The target is the plasmid stabilization protein ParE from Alphaproteobacteria: MRRRLSASAQRDIAETLDWSDAGFGPDARQRYERLIERGLLTITAPRDPVGTRRFEARPGVALFHLRHCRGSGGLIVRNPRHLLVYRRPEADLVFVLRLLHDAMDIGARIDEAV

The starting nanobody, numbered sequentially rather than by an antibody scheme: EVQLVESGGGLVQPGGSLRLSCTTSTSIFRTYFSGWYRQAPGKQRELVASITGGGRAEYADSMKGRFTISRDNARNTVFLEMNNLTTEDTAVYYCNALLYEDPDYSQTYWGQGTQVTVSS

A model of the two together, with the target as the first chain:
């Protein structure tokens, strides 16, 4: 099972990590990094994980909220608010479009990223 | 209590320019994201532009090249510079901000809106 990140998704991830480090320090960055990595691993599977929602405005686009990847242990983001926006353009490929906060307008921020 | 206050709206002729401001009442919070939205009569509110705490701007396709979003952290202010305005830009313009007090909790705040009217 392969995974690719759009240019926008790569920027989203990098900026979220930089934001967490700059605002709250390296421990916060590490927790956000682990949360995002767990989310990326979870969606990189033959079928959509439990908790995945269809984005009605765009056929084939799925939303996976990282609250399902909160984890158990002391080094976690306690109230995850981010979600992964992704497609499955091929049976063996997950293509990540964006990492967005659930307070954002998702439809306005979806591009055909390559 | 956090408040967002928009200003800079008004009446302008087609082809004119305006600069909107959105000021947050406190600097204690960490800005994750700020946005400008607009709502014309009988239409849904739509994103115009957004800017992250790190300064990365995104624009709705129809606004590219005419509008510029920017931020001044020292003044807790986000700006929308609007150029080459047309009557289709007539709307109430709203700002919002997604703020974190700590790394686990965020809240969205909205301003009350400022009217922009483009007419001859």

All structures and binding effects here are computed predictions, and none is an experimental measurement.

The first mutant combines L98→N and S106→G in CDR3. Binder L98 rests against target H101 and A103, while S106 hydrogen-bonds to target R81 and H101. With both in place, predicted binding falls sharply. No reliable pose emerges, so there are no new contacts to inspect. A polar asparagine may be a poor substitute for leucine against that surface, though the mutations aren't tested separately. The starting design stays.

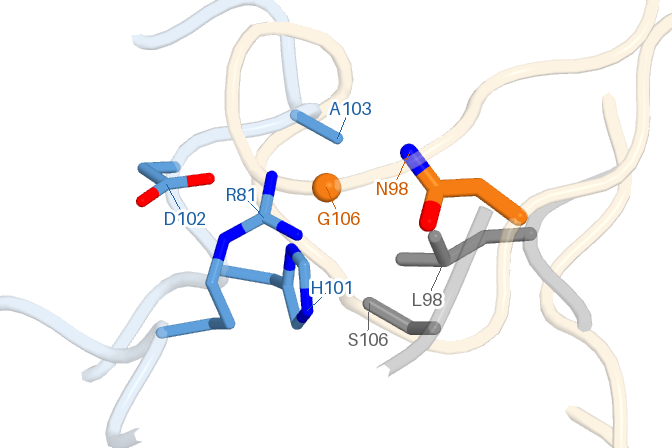
L98→N and S106→G laid onto the earlier pose near target R81, H101 and A103, with old side chains gray, new ones orange and target residues blue. These views use one predicted model apiece and draw its polar contacts as dashes; some don't hold up in repeat predictions, and the text doesn't count them.

Next come T31→V in CDR1, E58→D in CDR2 and L98→N. The backbone of binder T31 hydrogen-bonds to target W19, E58 forms a salt bridge with target R98, and L98 touches target H101 and A103. Here's my read on this trio: probably a large loss in predicted affinity. The model can't place the binder with confidence. L98→N is again a suspect, although the shorter aspartate might also struggle to reach the arginine.

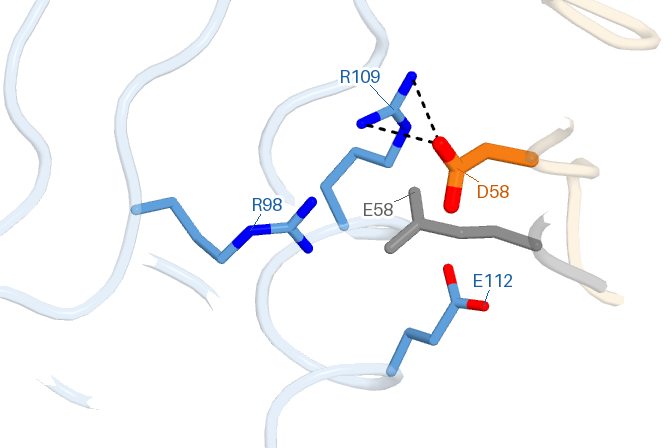
E58→D with target R98, R109 and E112.

Another mutant pairs Y32→D in CDR1 with D102→N in CDR3. Binder Y32 hydrogen-bonds to target T16 and H82 and nestles among W19, H82, H101 and M104, whereas binder D102 only grazes target F24. With these mutations, the binder is expected to bind far less tightly. Its pose is uncertain. I suspect Y32→D, which puts a small charged group where an aromatic ring sat.

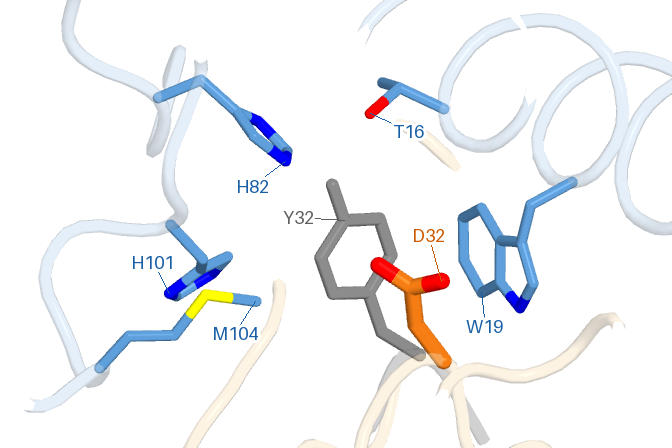
Y32→D with target T16, W19, H82, H101 and M104.

Now take I28→S, F29→L and R30→I in CDR1. Binder I28 and F29 have no consistent contact with the target, and R30 lies against target G23 and F24. This variant is predicted to be a stronger binder than the starting design. S28 and L29 remain out of contact, while I30 keeps G23 and F24 and adds target W19. A hydrophobic side chain plausibly suits this aromatic patch better than arginine, though the other mutations could help by shaping the loop. All three carry forward in the best design so far.

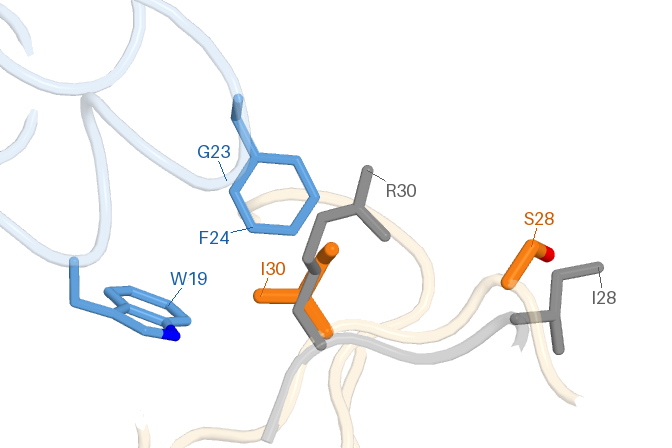
R30→I and I28→S with target W19, G23 and F24.

On that background, Y32→I and F33→L replace neighboring CDR1 aromatics. Binder Y32 occupies its site around target W19 and H82, and F33 touches target A103 and M104. Once evaluated, this mutant is predicted to bind much more weakly than the best design so far. It has no dependable pose. Both replacements are hydrophobic, which suggests that greasiness alone can't stand in for ring shape or the tyrosine's hydrogen bonding.

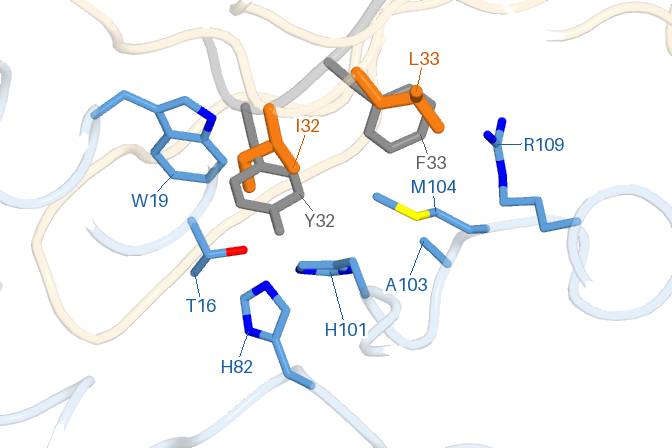
Y32→I and F33→L with target T16, W19, H82, H101, A103 and M104.

The next pair is F33→V and, in CDR2, G54→I. Binder F33 contacts target A103 and M104, while G54 just brushes target E15. When both are introduced, the modelled complex is about as tight as before. V33 keeps only M104, and I54 reaches target E15, D18 and W19. Elsewhere, binder L47 picks up target A108, and binder Y32 loses M104. Gains and losses may cancel, and position 33 apparently needn't be aromatic. Neither mutation is kept.

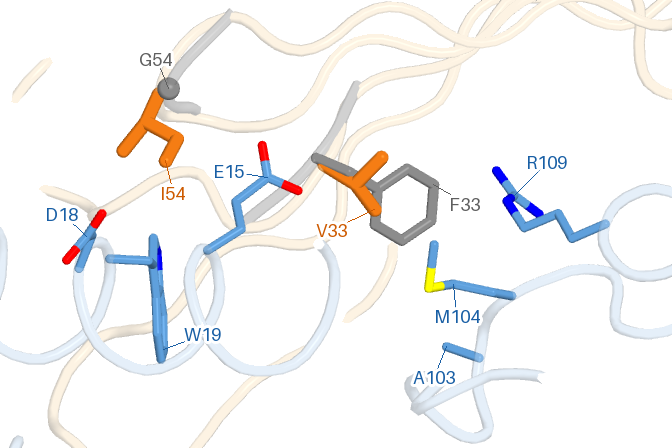
G54→I and F33→V with target E15, D18, W19, A103 and M104.

Y32→D returns, now with P103→S in CDR3. Besides binder Y32's contacts around target H82, this involves P103, which sits against target F24 and A28 and makes a backbone hydrogen bond to the target's own Y32. With the pair in place, computed binding drops steeply. No convincing pose is found. Aspartate may again be a poor fit, and serine gives up proline's rigidity and nonpolar surface.

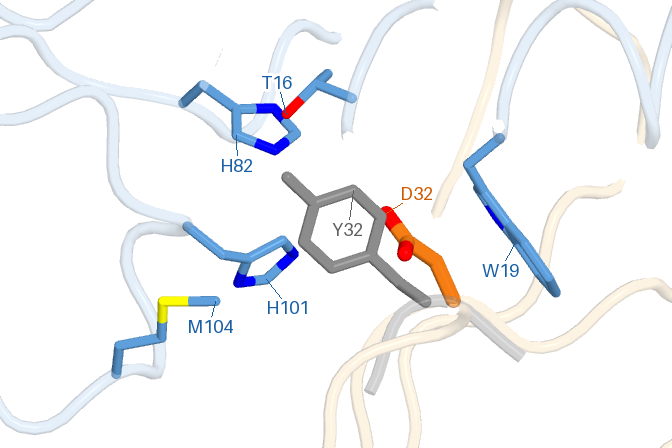
Y32→D with target T16, W19, H82, H101 and M104.

Then there is Y32→V with Y100→F in CDR3. Both binder tyrosines touch target W19 and H101, and Y100 also contacts target F24 and hydrogen-bonds to H101. My read on these: probably a steep drop in predicted affinity. The binder's placement is unresolved. Valine is likely too small to replace Y32, while phenylalanine keeps a ring but lacks the hydroxyl, so either could contribute.

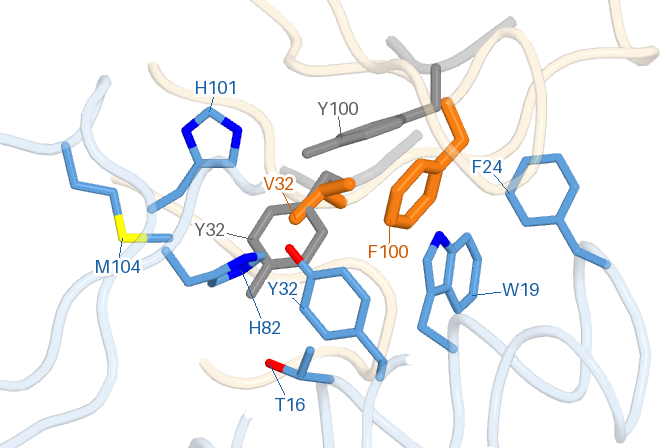
Y100→F and Y32→V with target T16, W19, F24, H82 and H101.

Consider I30→Y with Y32→Q. Binder I30 covers target W19, G23 and F24, and Y32 hydrogen-bonds to target T16 and H82. With these two, the binder is expected to hold on far less tightly. The model settles on no trustworthy pose. Glutamine can hydrogen-bond but has no ring, so polarity alone may not suffice at 32. The bulkier Y30 could also be responsible.

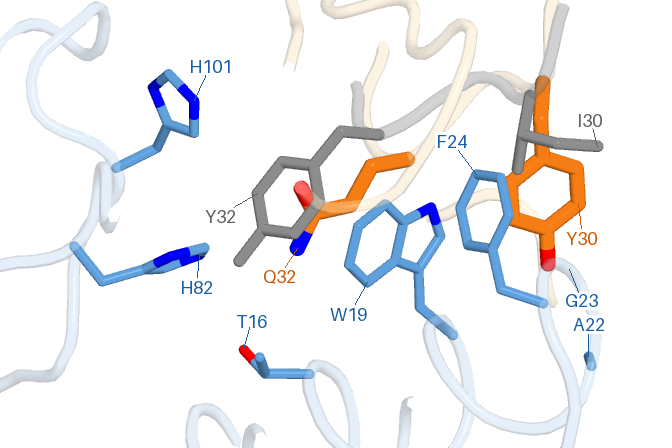
Y32→Q and I30→Y with target T16, W19, G23, F24 and H82.

In CDR3, L98→T and Y100→I alter two binder residues that touch target H101, with L98 also meeting A103 and Y100 meeting W19 and F24. This variant is predicted to be a much weaker binder than the best design so far. Without a credible pose I can only infer that these shorter, branched side chains cover the area around H101 poorly.

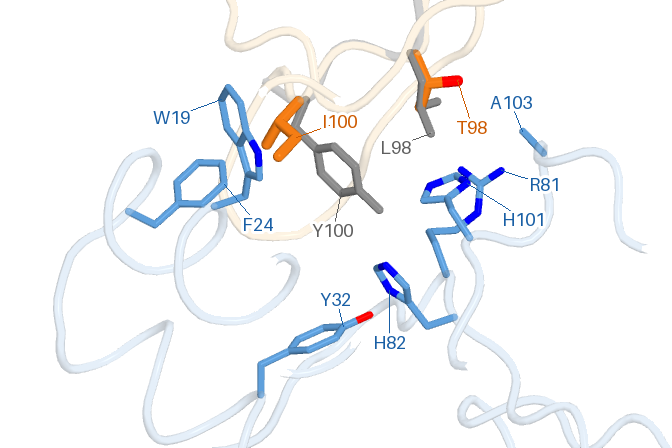
Y100→I and L98→T with target W19, F24, H101 and A103.

In CDR2, G54→I is now paired with R56→L. Binder G54 hardly reaches target E15. R56 lies along target R11 and E15 and forms salt bridges with D12 and E15, despite the nearby positive charges of target R11 and R98. On evaluation, this mutant is predicted to bind far more weakly. I54 touches E15 and W19, but L56 keeps only a contact with E15. Since G54→I was tolerated alongside F33→V, losing the salt bridges to this acidic stretch of helix is the likelier cause.

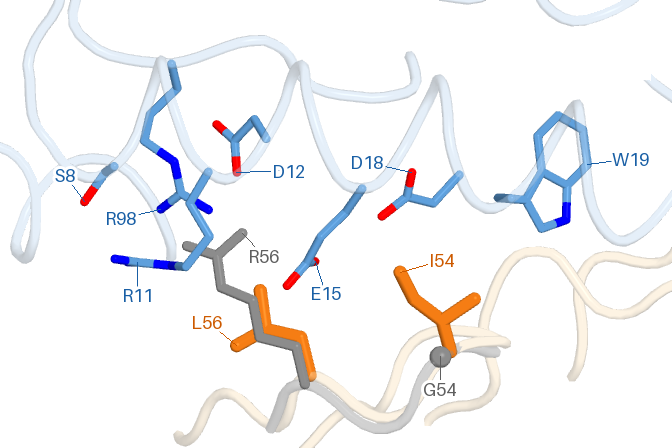
R56→L and G54→I with target R11, D12, E15, W19 and R98.

Next are G54→S and S106→A. Binder G54 is on the fringe of target E15, and S106 hydrogen-bonds to target R81. When these are introduced, the predicted complex is essentially no different in strength. S54 gains a hydrogen bond to E15, and A106 bonds to R81 through its backbone, so the hydroxyl at 106 looks dispensable. The extra bond at 54 may do little more than replace one to water. Neither is carried forward.

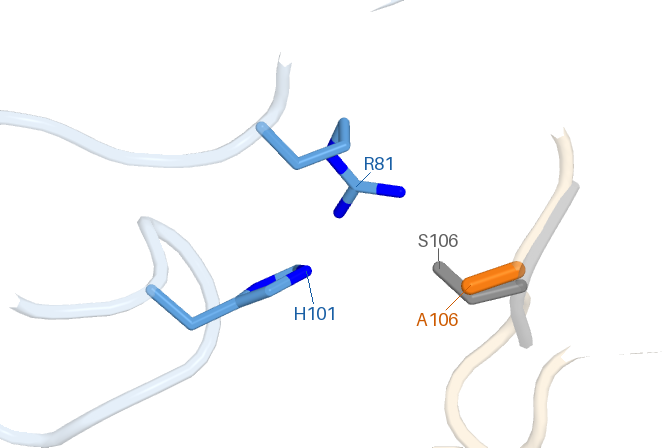
S106→A with target R81 and H101.

G54→Q and S106→G alter the same binder positions, the glycine skimming target E15 and the serine bonded to target R81. With both in place, predicted binding rises. Q54 stretches across target E15, D18 and W19, and G106 holds R81 through its backbone, although binder L98 loses target A103. Glutamine may suit this partly charged surface by being both long and polar, but glycine could contribute too. Both join the best design so far. That S106→G is tolerated here also points toward L98→N as the first mutant's problem.

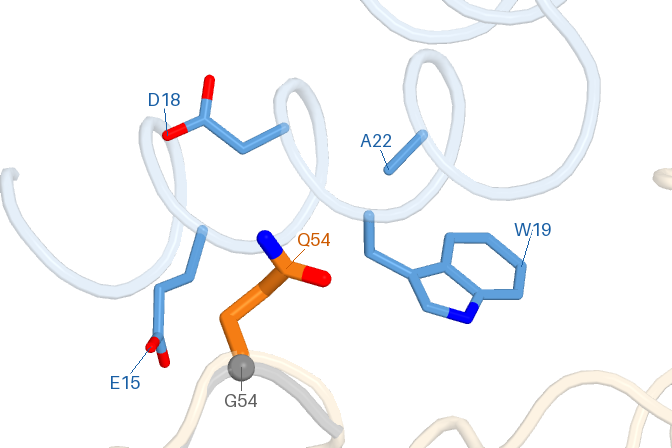
G54→Q with target E15, D18, W19 and A22.

From there, I30→Y and P103→Y put rings on two binder residues that touch target F24, with I30 also meeting W19 and G23, and P103 meeting A28 and target Y32. Here's my read: probably a major loss in computed affinity. No pose is well supported. One or both tyrosines may be too bulky for the space around F24.

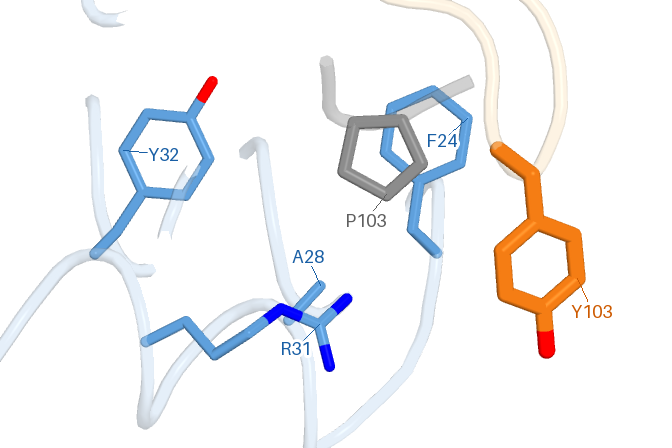
P103→Y laid onto the earlier pose, with target F24, A28, R31 and Y32.

Another mutant combines T52→I and E58→D in CDR2 with P103→L. Binder T52 hydrogen-bonds to target E15, E58 forms salt bridges with target R98 and R109, and P103 contacts target F24, A28 and Y32. With these, the binder is expected to bind less tightly. I52 trades E15 for target M104, and D58 loses its salt bridges and sits near the like-charged target E112. L103 keeps proline's neighbors but not the backbone hydrogen bond. Binder Q54 also loses target D18 and W19, and R56 loses its bridge to D12. New backbone hydrogen bonds, from binder R56 to target E15 and binder D104 to target N79, apparently don't make up for the disrupted CDR2 network.

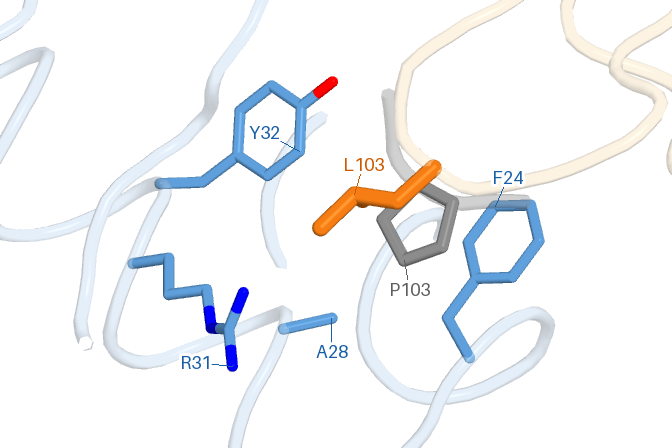
P103→L with target F24, A28, R31 and Y32.

Now take I30→V, Y32→K and G106→S. Binder I30 and Y32 both lean on target W19, and G106's backbone bonds to target R81. This variant is predicted to be a far weaker binder than the best design so far. The pose shifts, and none of the new residues keeps a stable target contact. Binder Q54 also loses target D18, and P103 loses A28. Lysine replacing the anchoring ring is my main suspect, though it isn't isolated.

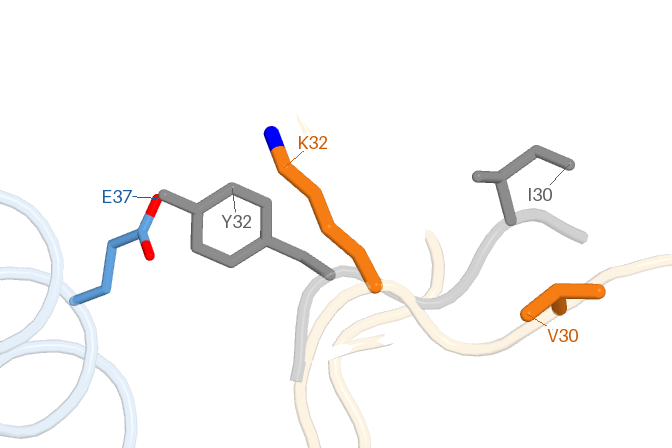
Y32→K and I30→V near target E37, with the old binder laid onto the new pose.

The best design overall carries I28→S, F29→L, R30→I, G54→Q and S106→G, and is predicted to bind far better than the start, with a confidently modelled interface.

Its sequence is: EVQLVESGGGLVQPGGSLRLSCTTSTSSLITYFSGWYRQAPGKQRELVASITGQGRAEYADSMKGRFTISRDNARNTVFLEMNNLTTEDTAVYYCNALLYEDPDYGQTYWGQGTQVTVSS

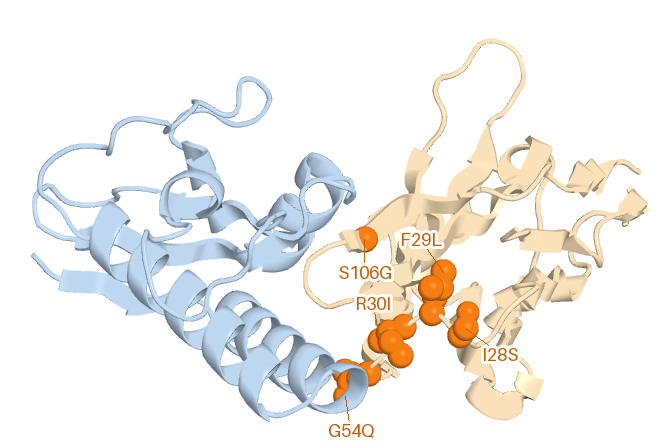
The final complex, with the target pale blue, the binder pale orange and side chains that differ from the start as orange spheres.

The predictions favor a core of binder Y32, L98 and Y100 around target W19, H82 and H101. Every mutant altering one of these fares far worse, though always with other mutations present. Tyrosine at 32 has the most support, since charged, polar and aliphatic replacements all accompany large predicted losses. Around target F24, the models favor a compact hydrophobic isoleucine at binder 30 and proline at 103, and disfavor mutants with tyrosine there.

In CDR2, they favor polar and charged partners: T52 for target E15, R56 for D12 and E15, a long polar Q54 across E15, D18 and W19, and E58 with enough reach for target R98 and R109. Binder 33 appears to tolerate a smaller hydrophobe, and 106 can be small because its backbone can bond to target R81. The changes to avoid, on these predictions, are removing the core tyrosines, making L98 polar, shortening E58 and replacing T52 or R56 with hydrophobes.